Fitting a minibinder to a putative pre-16S rRNA nuclease

The surface this binder covers is a stretch of helix and strand carrying aromatic and aliphatic side chains, bordered by loops rich in arginine and lysine. It belongs to a putative pre-16S rRNA nuclease from Alphaproteobacteria, and the sequence may be just one domain of that protein. Every structure and every binding effect described here is computed, not measured.

The target: MRQTLSPGDRVIGIDFGDRKIGLAISDGLRTVASPIETLVRGKRFADDVPRLREVFAERDVKAIVLGWPLQMDGTPGPRCQATIAFARNLRTLAGIDLPTLLWDERLTSSMVEKFLIGEMDMTRGKRRKIVDQMAAVVILQSALDAL

The starting binder, 89 residues long: QLIKDFDFDKEDFEDLGKNPYDLYLIDLKVGDFTLWANIIPAENPEEKKAYILLDSDDDGLSKFSPEQIEKIIEILEEILEENGIERIR

The two are predicted to dock like this:
């Protein structure tokens, strides 16, 4: 994946959740991740295709970092099965056939908690909302830092 | 007795099986609660098989007994079978 990217190529991070799809984007130097949006899933994947295509096309994306939601004991749970199907739907239904790195989500939660500790006046509800919004950014940033 | 009626929108199931790769996310009203059923197709679409994954906000699923959850899944499995799809456990 890294060896096939040129200078200026950008990477999308994806958090495929139970109800929502979180999207994040790298800069051209692939050093900093920032949020794009959180898409609320439609009833069928086909309902989400137009918006997903717009997000990818607007940014000339060359690769994907996709969250891999292993359970804390390291085993794949039901959400990993959904993640595999999502990746397949991107290729087969959305026509988004890009190199994809699966990124272990167990390694991202402490980064989000460290960020939230710095936000002293946030309630638990606000923290939950921020965690949901930041999941894709943390997934992508963690991968960028390790690469 | 939390489960009395299911309020399934039959239109949510109209296209089930027509796109063998397509993920479905179906809202389920069970009493005063809303659950989500993710219908996840098998990797090989020729098998005509899918997983059923029930989800909810926060701890919504914890409001149901194991027997109630099993009944919900059995009903969803019957709908899958009516559409030619076998449930994967």
């Amino acid at each position: 994946m890294r060896q096939t990217l040129s200078p200026g190529d950008r990477v999308i991070g994806i958090d495929f959740g139970d109800r929502k799809i979180g999207l994040a984007i790298s800069d051209g130097l692939r050093t900093v991740a920032s949020p794009i949006e959180t898409l609320v899933r439609g009833k069928r994947f086909a309902d989400d295709v137009p918006r997903l295509r717009e997000v990818f096309a607007e940014r000339d994306v060359k690769a994907i970092v996709l969250g891999w939601p292993l359970q804390m004991d390291g085993t794949p749970g039901p959400r990993c099965q959904a993640t595999i199907a999502f990746a397949r739907n991107l290729r087969t239904l959305a026509g988004i056939d890009l190199p994809t790195l699966l990124w272990d989500e167990r390694l991202t939660s402490s980064m989000v908690e460290k960020f939230l500790i710095g936000e002293m006046d946030m309630t638990r509800g606000k923290r939950r909302k921020i965690v949901d919004q930041m999941a894709a950014v943390v997934i992508l940033q963690s991968a960028l830092d390790a690469l | 007795q939390l489960i009395k009626d299911f309020d399934f929108d039959k239109e949510d199931f109209e296209d089930l099986g027509k796109n063998p790769y397509d993920l479905y996310l179906i809202d389920l009203k069970v009493g005063d609660f809303t659950l989500w059923a993710n219908i996840i197709p098998a990797e090989n679409p020729e098998e005509k098989k899918a997983y059923i994954l029930l989800d909810s906000d926060d701890d919504g699923l914890s409001k149901f007994s194991p027997e109630q959850i099993e009944k919900i899944i059995e009903i969803l499995e019957e709908i899958l079978e009516e559409n030619g799809i076998e449930r994967i456990r």

Each mutant is built on the running best and compared with it. Mutations always refer to the binder.

1. What does E43L do in a loop where the glutamate only grazes target I84 and R88? The mutant ranks lower. The leucine packs against target Q81 and I84, and its backbone hydrogen-bonds to R88. However, binder L23 loses a hydrogen bond to target N89 and binder D55 its salt bridge to target R79, losses that may outweigh the local gain.

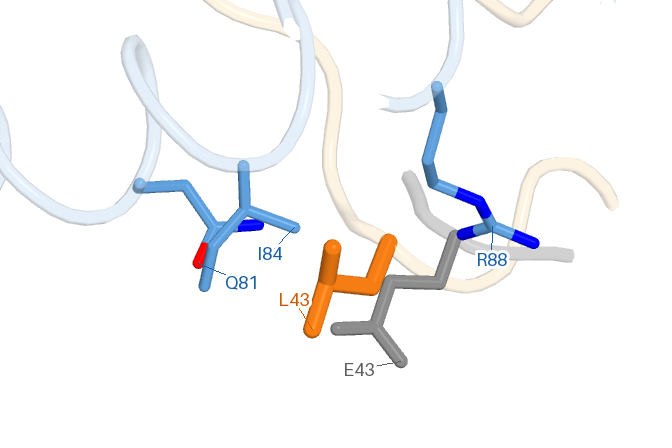
E43L near target Q81, I84 and R88, with the old side chain gray, the new one orange and target residues blue. Each close-up shows one of several predicted models, with close polar atoms joined by dashes; only those that persist from model to model count as bonds in the text.

2. How do Y21E and L25I fare together? Binder Y21, in a loop, lies against target R88 and bonds to N89 through its backbone, while L25, on the first strand, packs against target R19 and R41. Predicted affinity increases, and this becomes the running best. E21 keeps the backbone bond, hydrogen-bonds to target T92 and touches L93; I25 preserves the leucine's contacts. The loop may sit better, though neither mutation can be credited alone.

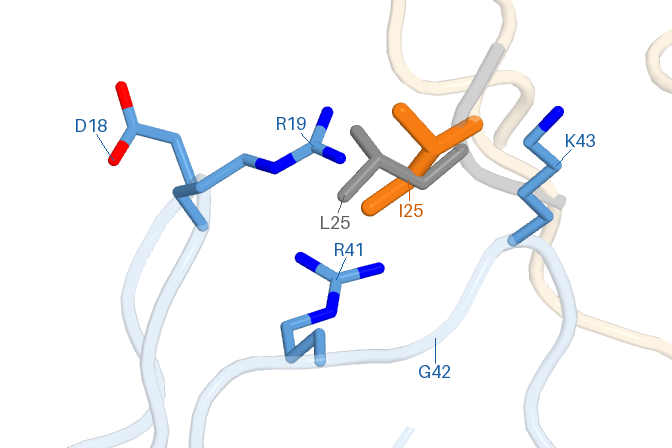
L25I among target D18, R19, R41, G42 and K43.

3. What happens with L23D, at a loop leucine nestled against target F16, F45, A85, F86 and N89? It is computed to be strongly unfavorable. The aspartate forms a salt bridge with target R41 but gives up the leucine's packing and its backbone bonds to F45 and N89. An ion pair seems a poor exchange for burying a nonpolar side chain among aromatic rings.

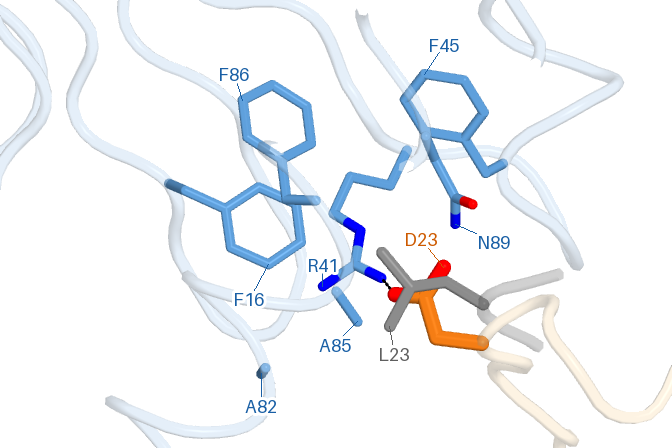
L23D with target F16, R41, F45, F86 and N89.

4. And L23E, which puts a longer acid into the same hydrophobic pocket? Predicted affinity decreases, though less steeply than with aspartate. The glutamate also pairs with target R41 and leaves the leucine's contacts unmade, again suggesting that the pocket needs a nonpolar occupant.

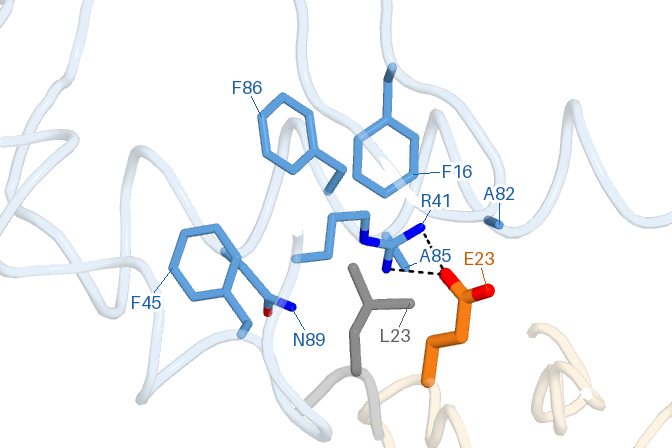
L23E with target F16, R41, F45, F86 and N89.

5. What comes of pairing E21Y with W36V? Binder E21 contacts target N89, T92 and L93, and W36, on the second strand, rests against target D18 and R19. The calculation strongly disfavors the pair. The tyrosine returns to R88 without the T92 and L93 contacts, and the much smaller valine touches only R19. Either change could be responsible.

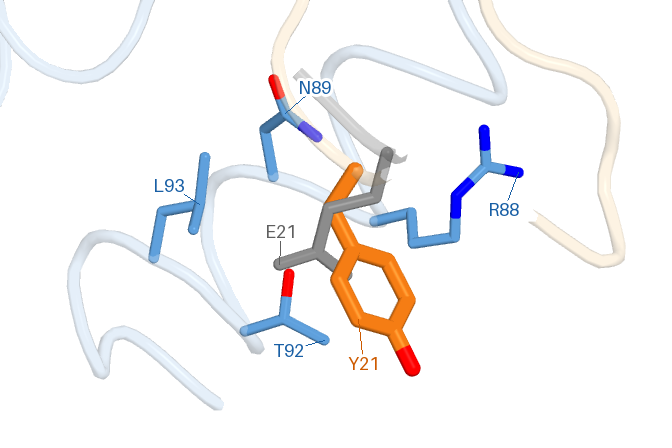
E21Y beside target R88, N89, T92 and L93.

6. How does the binder respond to D12F with W36E? D12, in its first helix, makes a salt bridge with target K43, and W36 covers target D18 and R19. The mutant ranks far lower. No reliable bound arrangement emerges, so there are no new contacts to read. Losing the ion pair, losing the broad ring or placing an acid near D18 could each contribute.

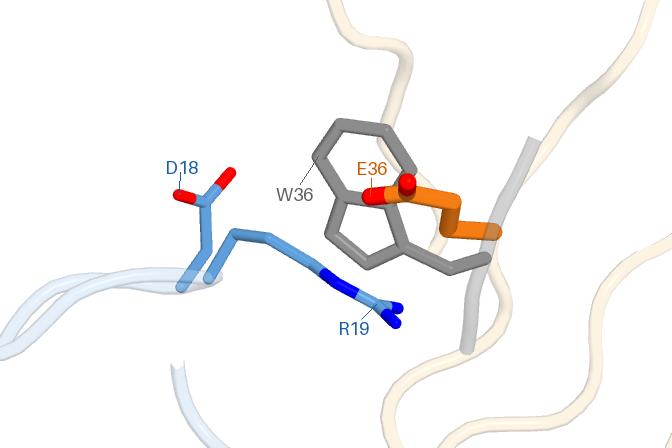
W36E by target D18 and R19, with the mutant overlaid on the earlier design's pose.

7. What is the effect of D15P plus I25F? The helical D15 pairs with target R44, while I25 packs against target R19 and R41 and makes a backbone-to-backbone hydrogen bond with K43. The combination is predicted to be very damaging. P15 touches R44 without a salt bridge, and F25 spreads onto target G42 and K43 but loses the backbone bond. Proline may strain the helix, or the ring may push the strand out of place.

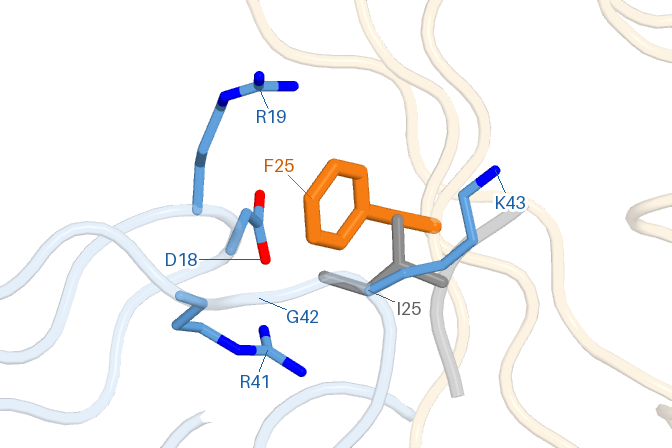
I25F among target R19, R41, G42 and K43.

8. Does Q1M matter, at a chain end with no lasting target contact? It ranks higher and is carried forward. The methionine makes no lasting contact either, and binder E21 loses its hydrogen bond to target T92, so the contacts do not explain the gain.

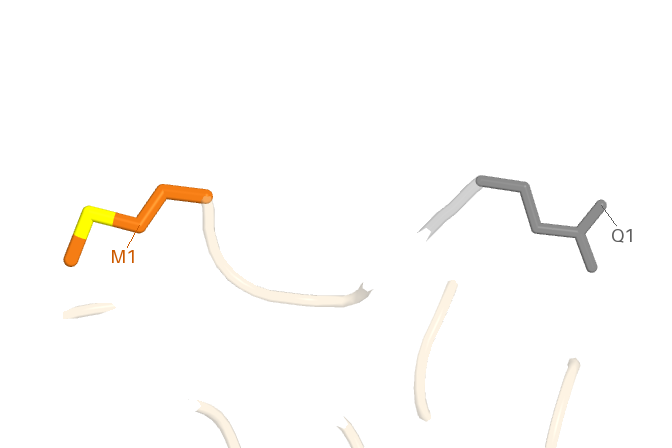
Q1M, with the old binder overlaid on the new pose and no target residue close enough to draw.

9. What about D12L with P41M, replacing the acid paired with target K43 and a second-strand proline resting on target A85? Predicted affinity decreases sharply. L12 still touches K43 but cannot form a salt bridge, and M41 leaves A85 and merely brushes target R88. Both losses are plausible causes.

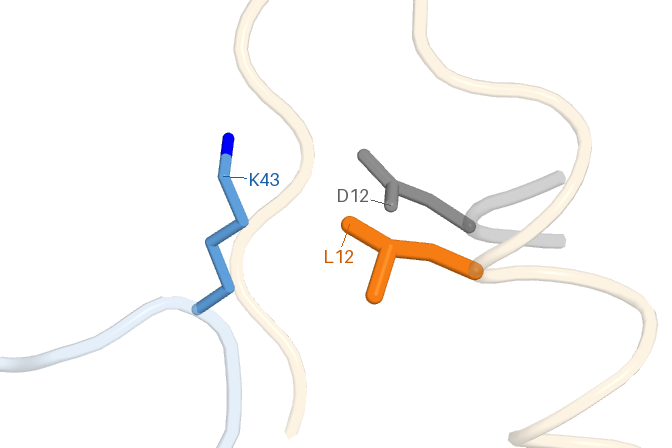
D12L beside target K43.

10. How does D15Y fare, given that the aspartate holds no steady target contact in the current model? It is computed to be highly unfavorable. The tyrosine finds no steady partner either, but target K43 trades binder D12 for E14, and binder L16 meets target K43 and R44. This suggests that the helix shifts into a less suitable position.

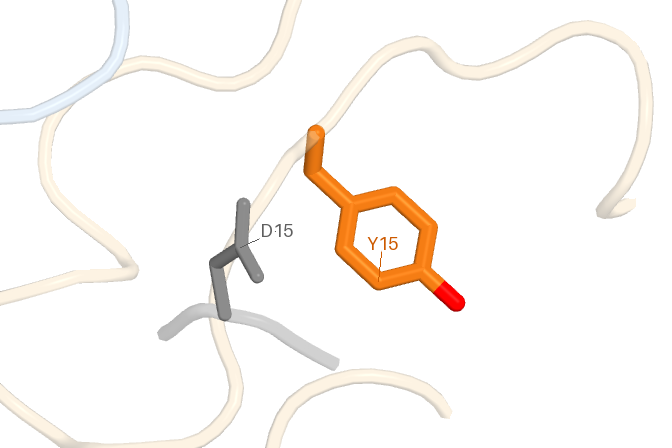
D15Y, with the old binder overlaid on the new pose and no target residue near enough to show.

11. What do L23P and W36Y do together? L23 sits against target F16, A85 and F86, and W36 against target R19. The mutant ranks far lower. Y36 keeps R19 and adds target D18, but P23 reaches only target A82 and A85, and the backbone bonds to F45 and N89 disappear. Proline, which has no amide hydrogen to donate, is the likelier cause, although it is not tested alone.

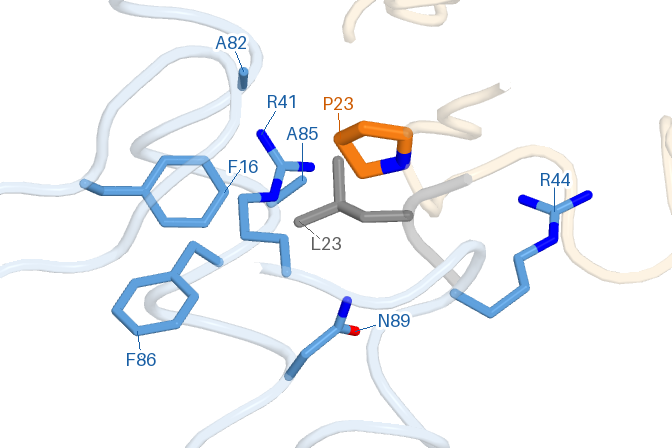
L23P with target F16, A82, A85, F86 and N89.

12. What does I25V change, trimming one carbon from the side chain against target R19 and R41? It is predicted to be tolerated, ranking about the same, and I25 stays. Valine keeps that packing and the backbone bond to target K43, so the extra carbon appears dispensable.

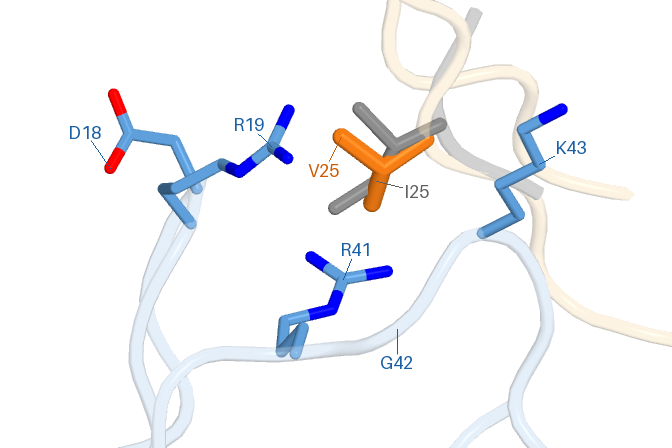
I25V among target R19, R41, G42 and K43.

13. What follows from D22E, where the loop aspartate only skims target R44, F45, A46, N89 and L93? The calculation favors it, and it joins the running best. E22 forms a salt bridge with target R44, hydrogen-bonds to the backbone of F45 and A46, and packs against R44, F45 and L93. The added methylene probably brings the same charge within reach of these partners.

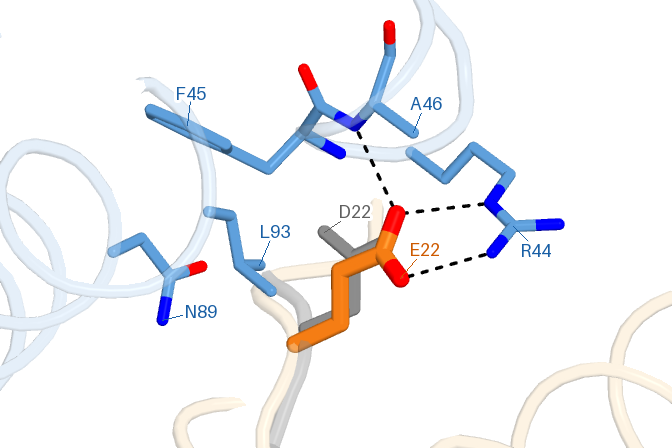
D22E with target R44, F45, A46, N89 and L93.

14. How does L53Q play out on the third strand, where the leucine leans on target P78? It is predicted to be severely damaging, and the model no longer settles on a convincing complex. A polar amide may be a poor match for the proline's nonpolar ring, or it may unsettle the binder's own sheet.

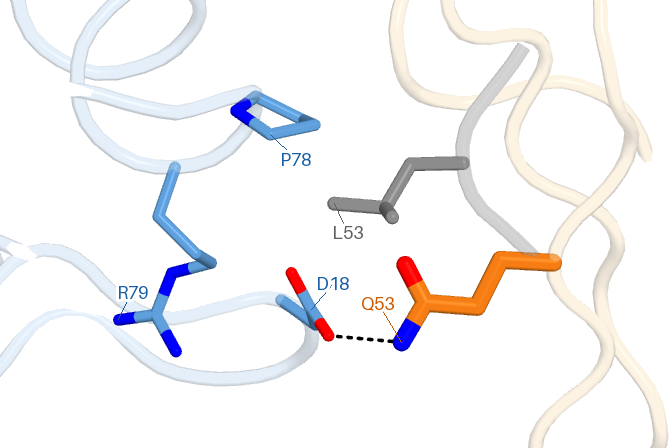
L53Q near target D18, P78 and R79.

15. What does reversing a charge with E21R do, at a residue whose backbone bonds to target R88 and N89? Predicted affinity drops steeply. The arginine turns up at target L102 and W103, outside the original site, bonding backbone to backbone with L102 and packing on W103. A positive charge may be unwelcome near R88, encouraging a different placement.

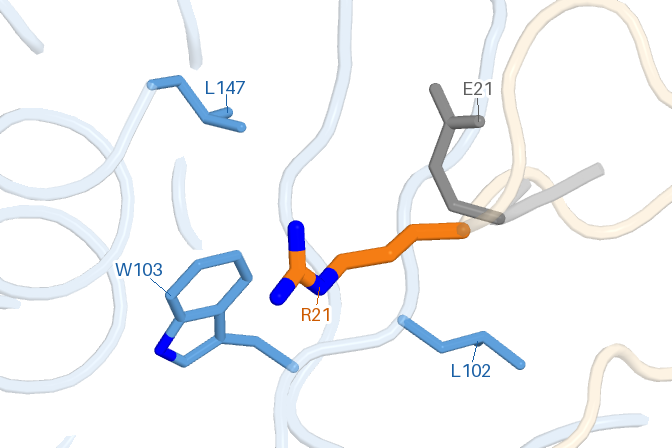
E21R by target L102, W103 and L147, with the old binder overlaid on the new pose.

16. Does S62E register, in a loop with no persistent target contact? The ranking is essentially unchanged, and S62 is kept. The glutamate also stays clear of the target, which fits a neutral result.

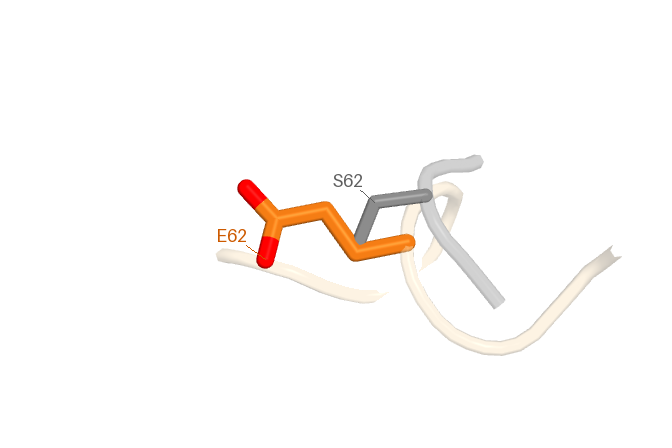
S62E, with no target residue close enough to draw.

17. What happens when Y24Q and I26V are combined on the first strand? Y24 lies against target R44, while I26 has no steady target contact. The pair is strongly disfavored by the calculation. It yields no trustworthy pose, and this mutant alone cannot show which mutation is responsible.

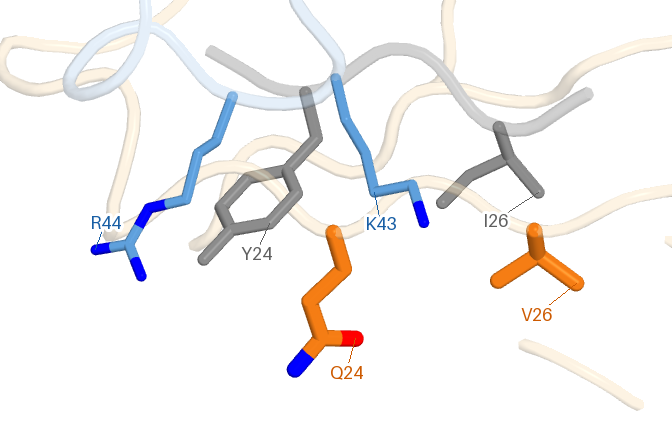
Y24Q and I26V with target K43 and R44, the mutant overlaid on the earlier design's pose.

18. What does Y24Q do by itself, taking the ring away from target R44? It ranks far lower, again without a dependable pose, so this mutation is enough to account for the pair's result. An aromatic face can stack against arginine, and glutamine probably cannot supply the same support.

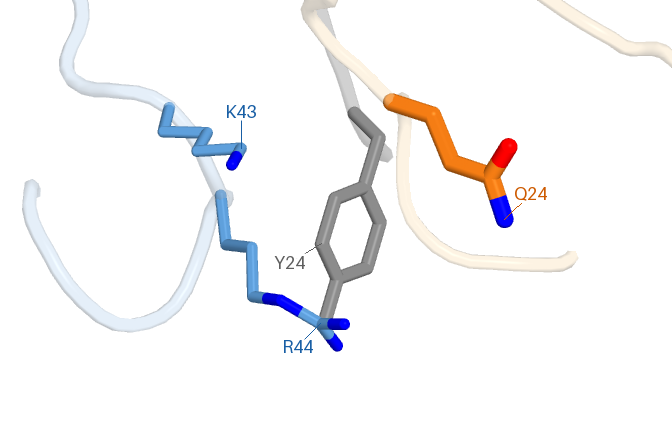
Y24Q beside target K43 and R44.

19. And I26V by itself, shortening a side chain that makes no lasting target contact? It is computed to be about neutral and is not carried forward. The valine also stays off the target, and nearby contacts shift a little, supporting Y24Q as the source of the pair's loss.

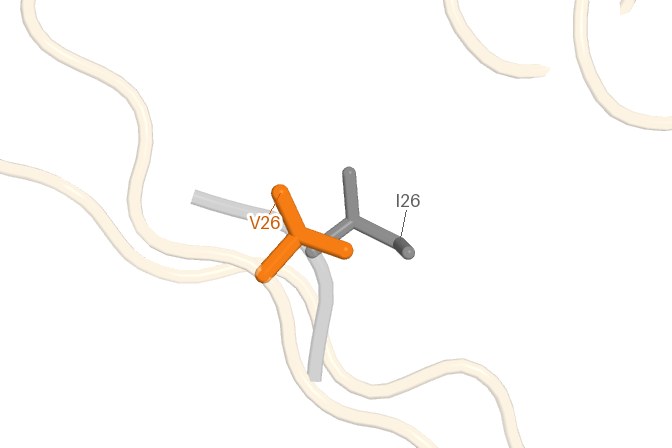
I26V, with no target residue near enough to show.

The best design overall comes from mutant 13 and carries Q1M, Y21E, D22E and L25I. It ranks far above the starting binder, and its interface is predicted with confidence.

Its sequence: MLIKDFDFDKEDFEDLGKNPEELYIIDLKVGDFTLWANIIPAENPEEKKAYILLDSDDDGLSKFSPEQIEKIIEILEEILEENGIERIR

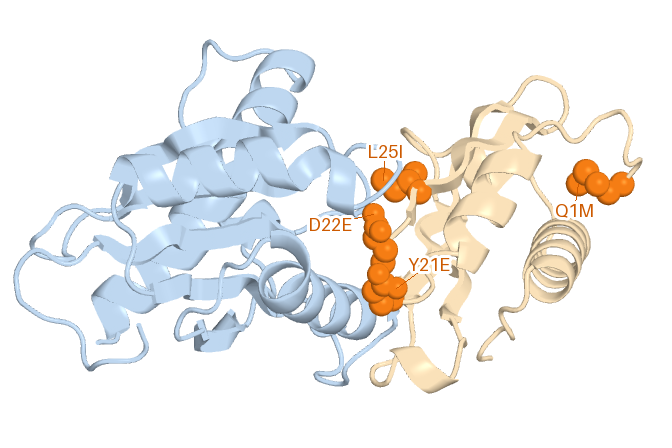
The whole final complex, with the target pale blue, the binder pale orange and the side chains that differ from the start as orange spheres.

The predictions favor a binder anchored by positions 21 to 25. They prefer leucine at 23, against target F16, F45, A85 and F86, with backbone bonds to F45 and N89. Glutamate suits 22, where it reaches target R44 and the backbone of F45 and A46, and is preferred to arginine at 21. Position 24 does best with its aromatic ring on target R44, and 25 with isoleucine or valine, which keep the backbone bond to target K43.

Around that core, the calculations favor keeping binder L53 on target P78. The best model also has binder W36 on target R19 and P41 on A85, though neither is tested alone, and binder D12, D15, D27 and D55 pair with target K43, R44, R19 and R79 respectively. The changes to avoid, by these predictions, are an acid at 23, glutamine at 24 or 53, arginine at 21, tyrosine at 15, leucine at 43, and probably anything that breaks the backbone bonds at 23 and 25.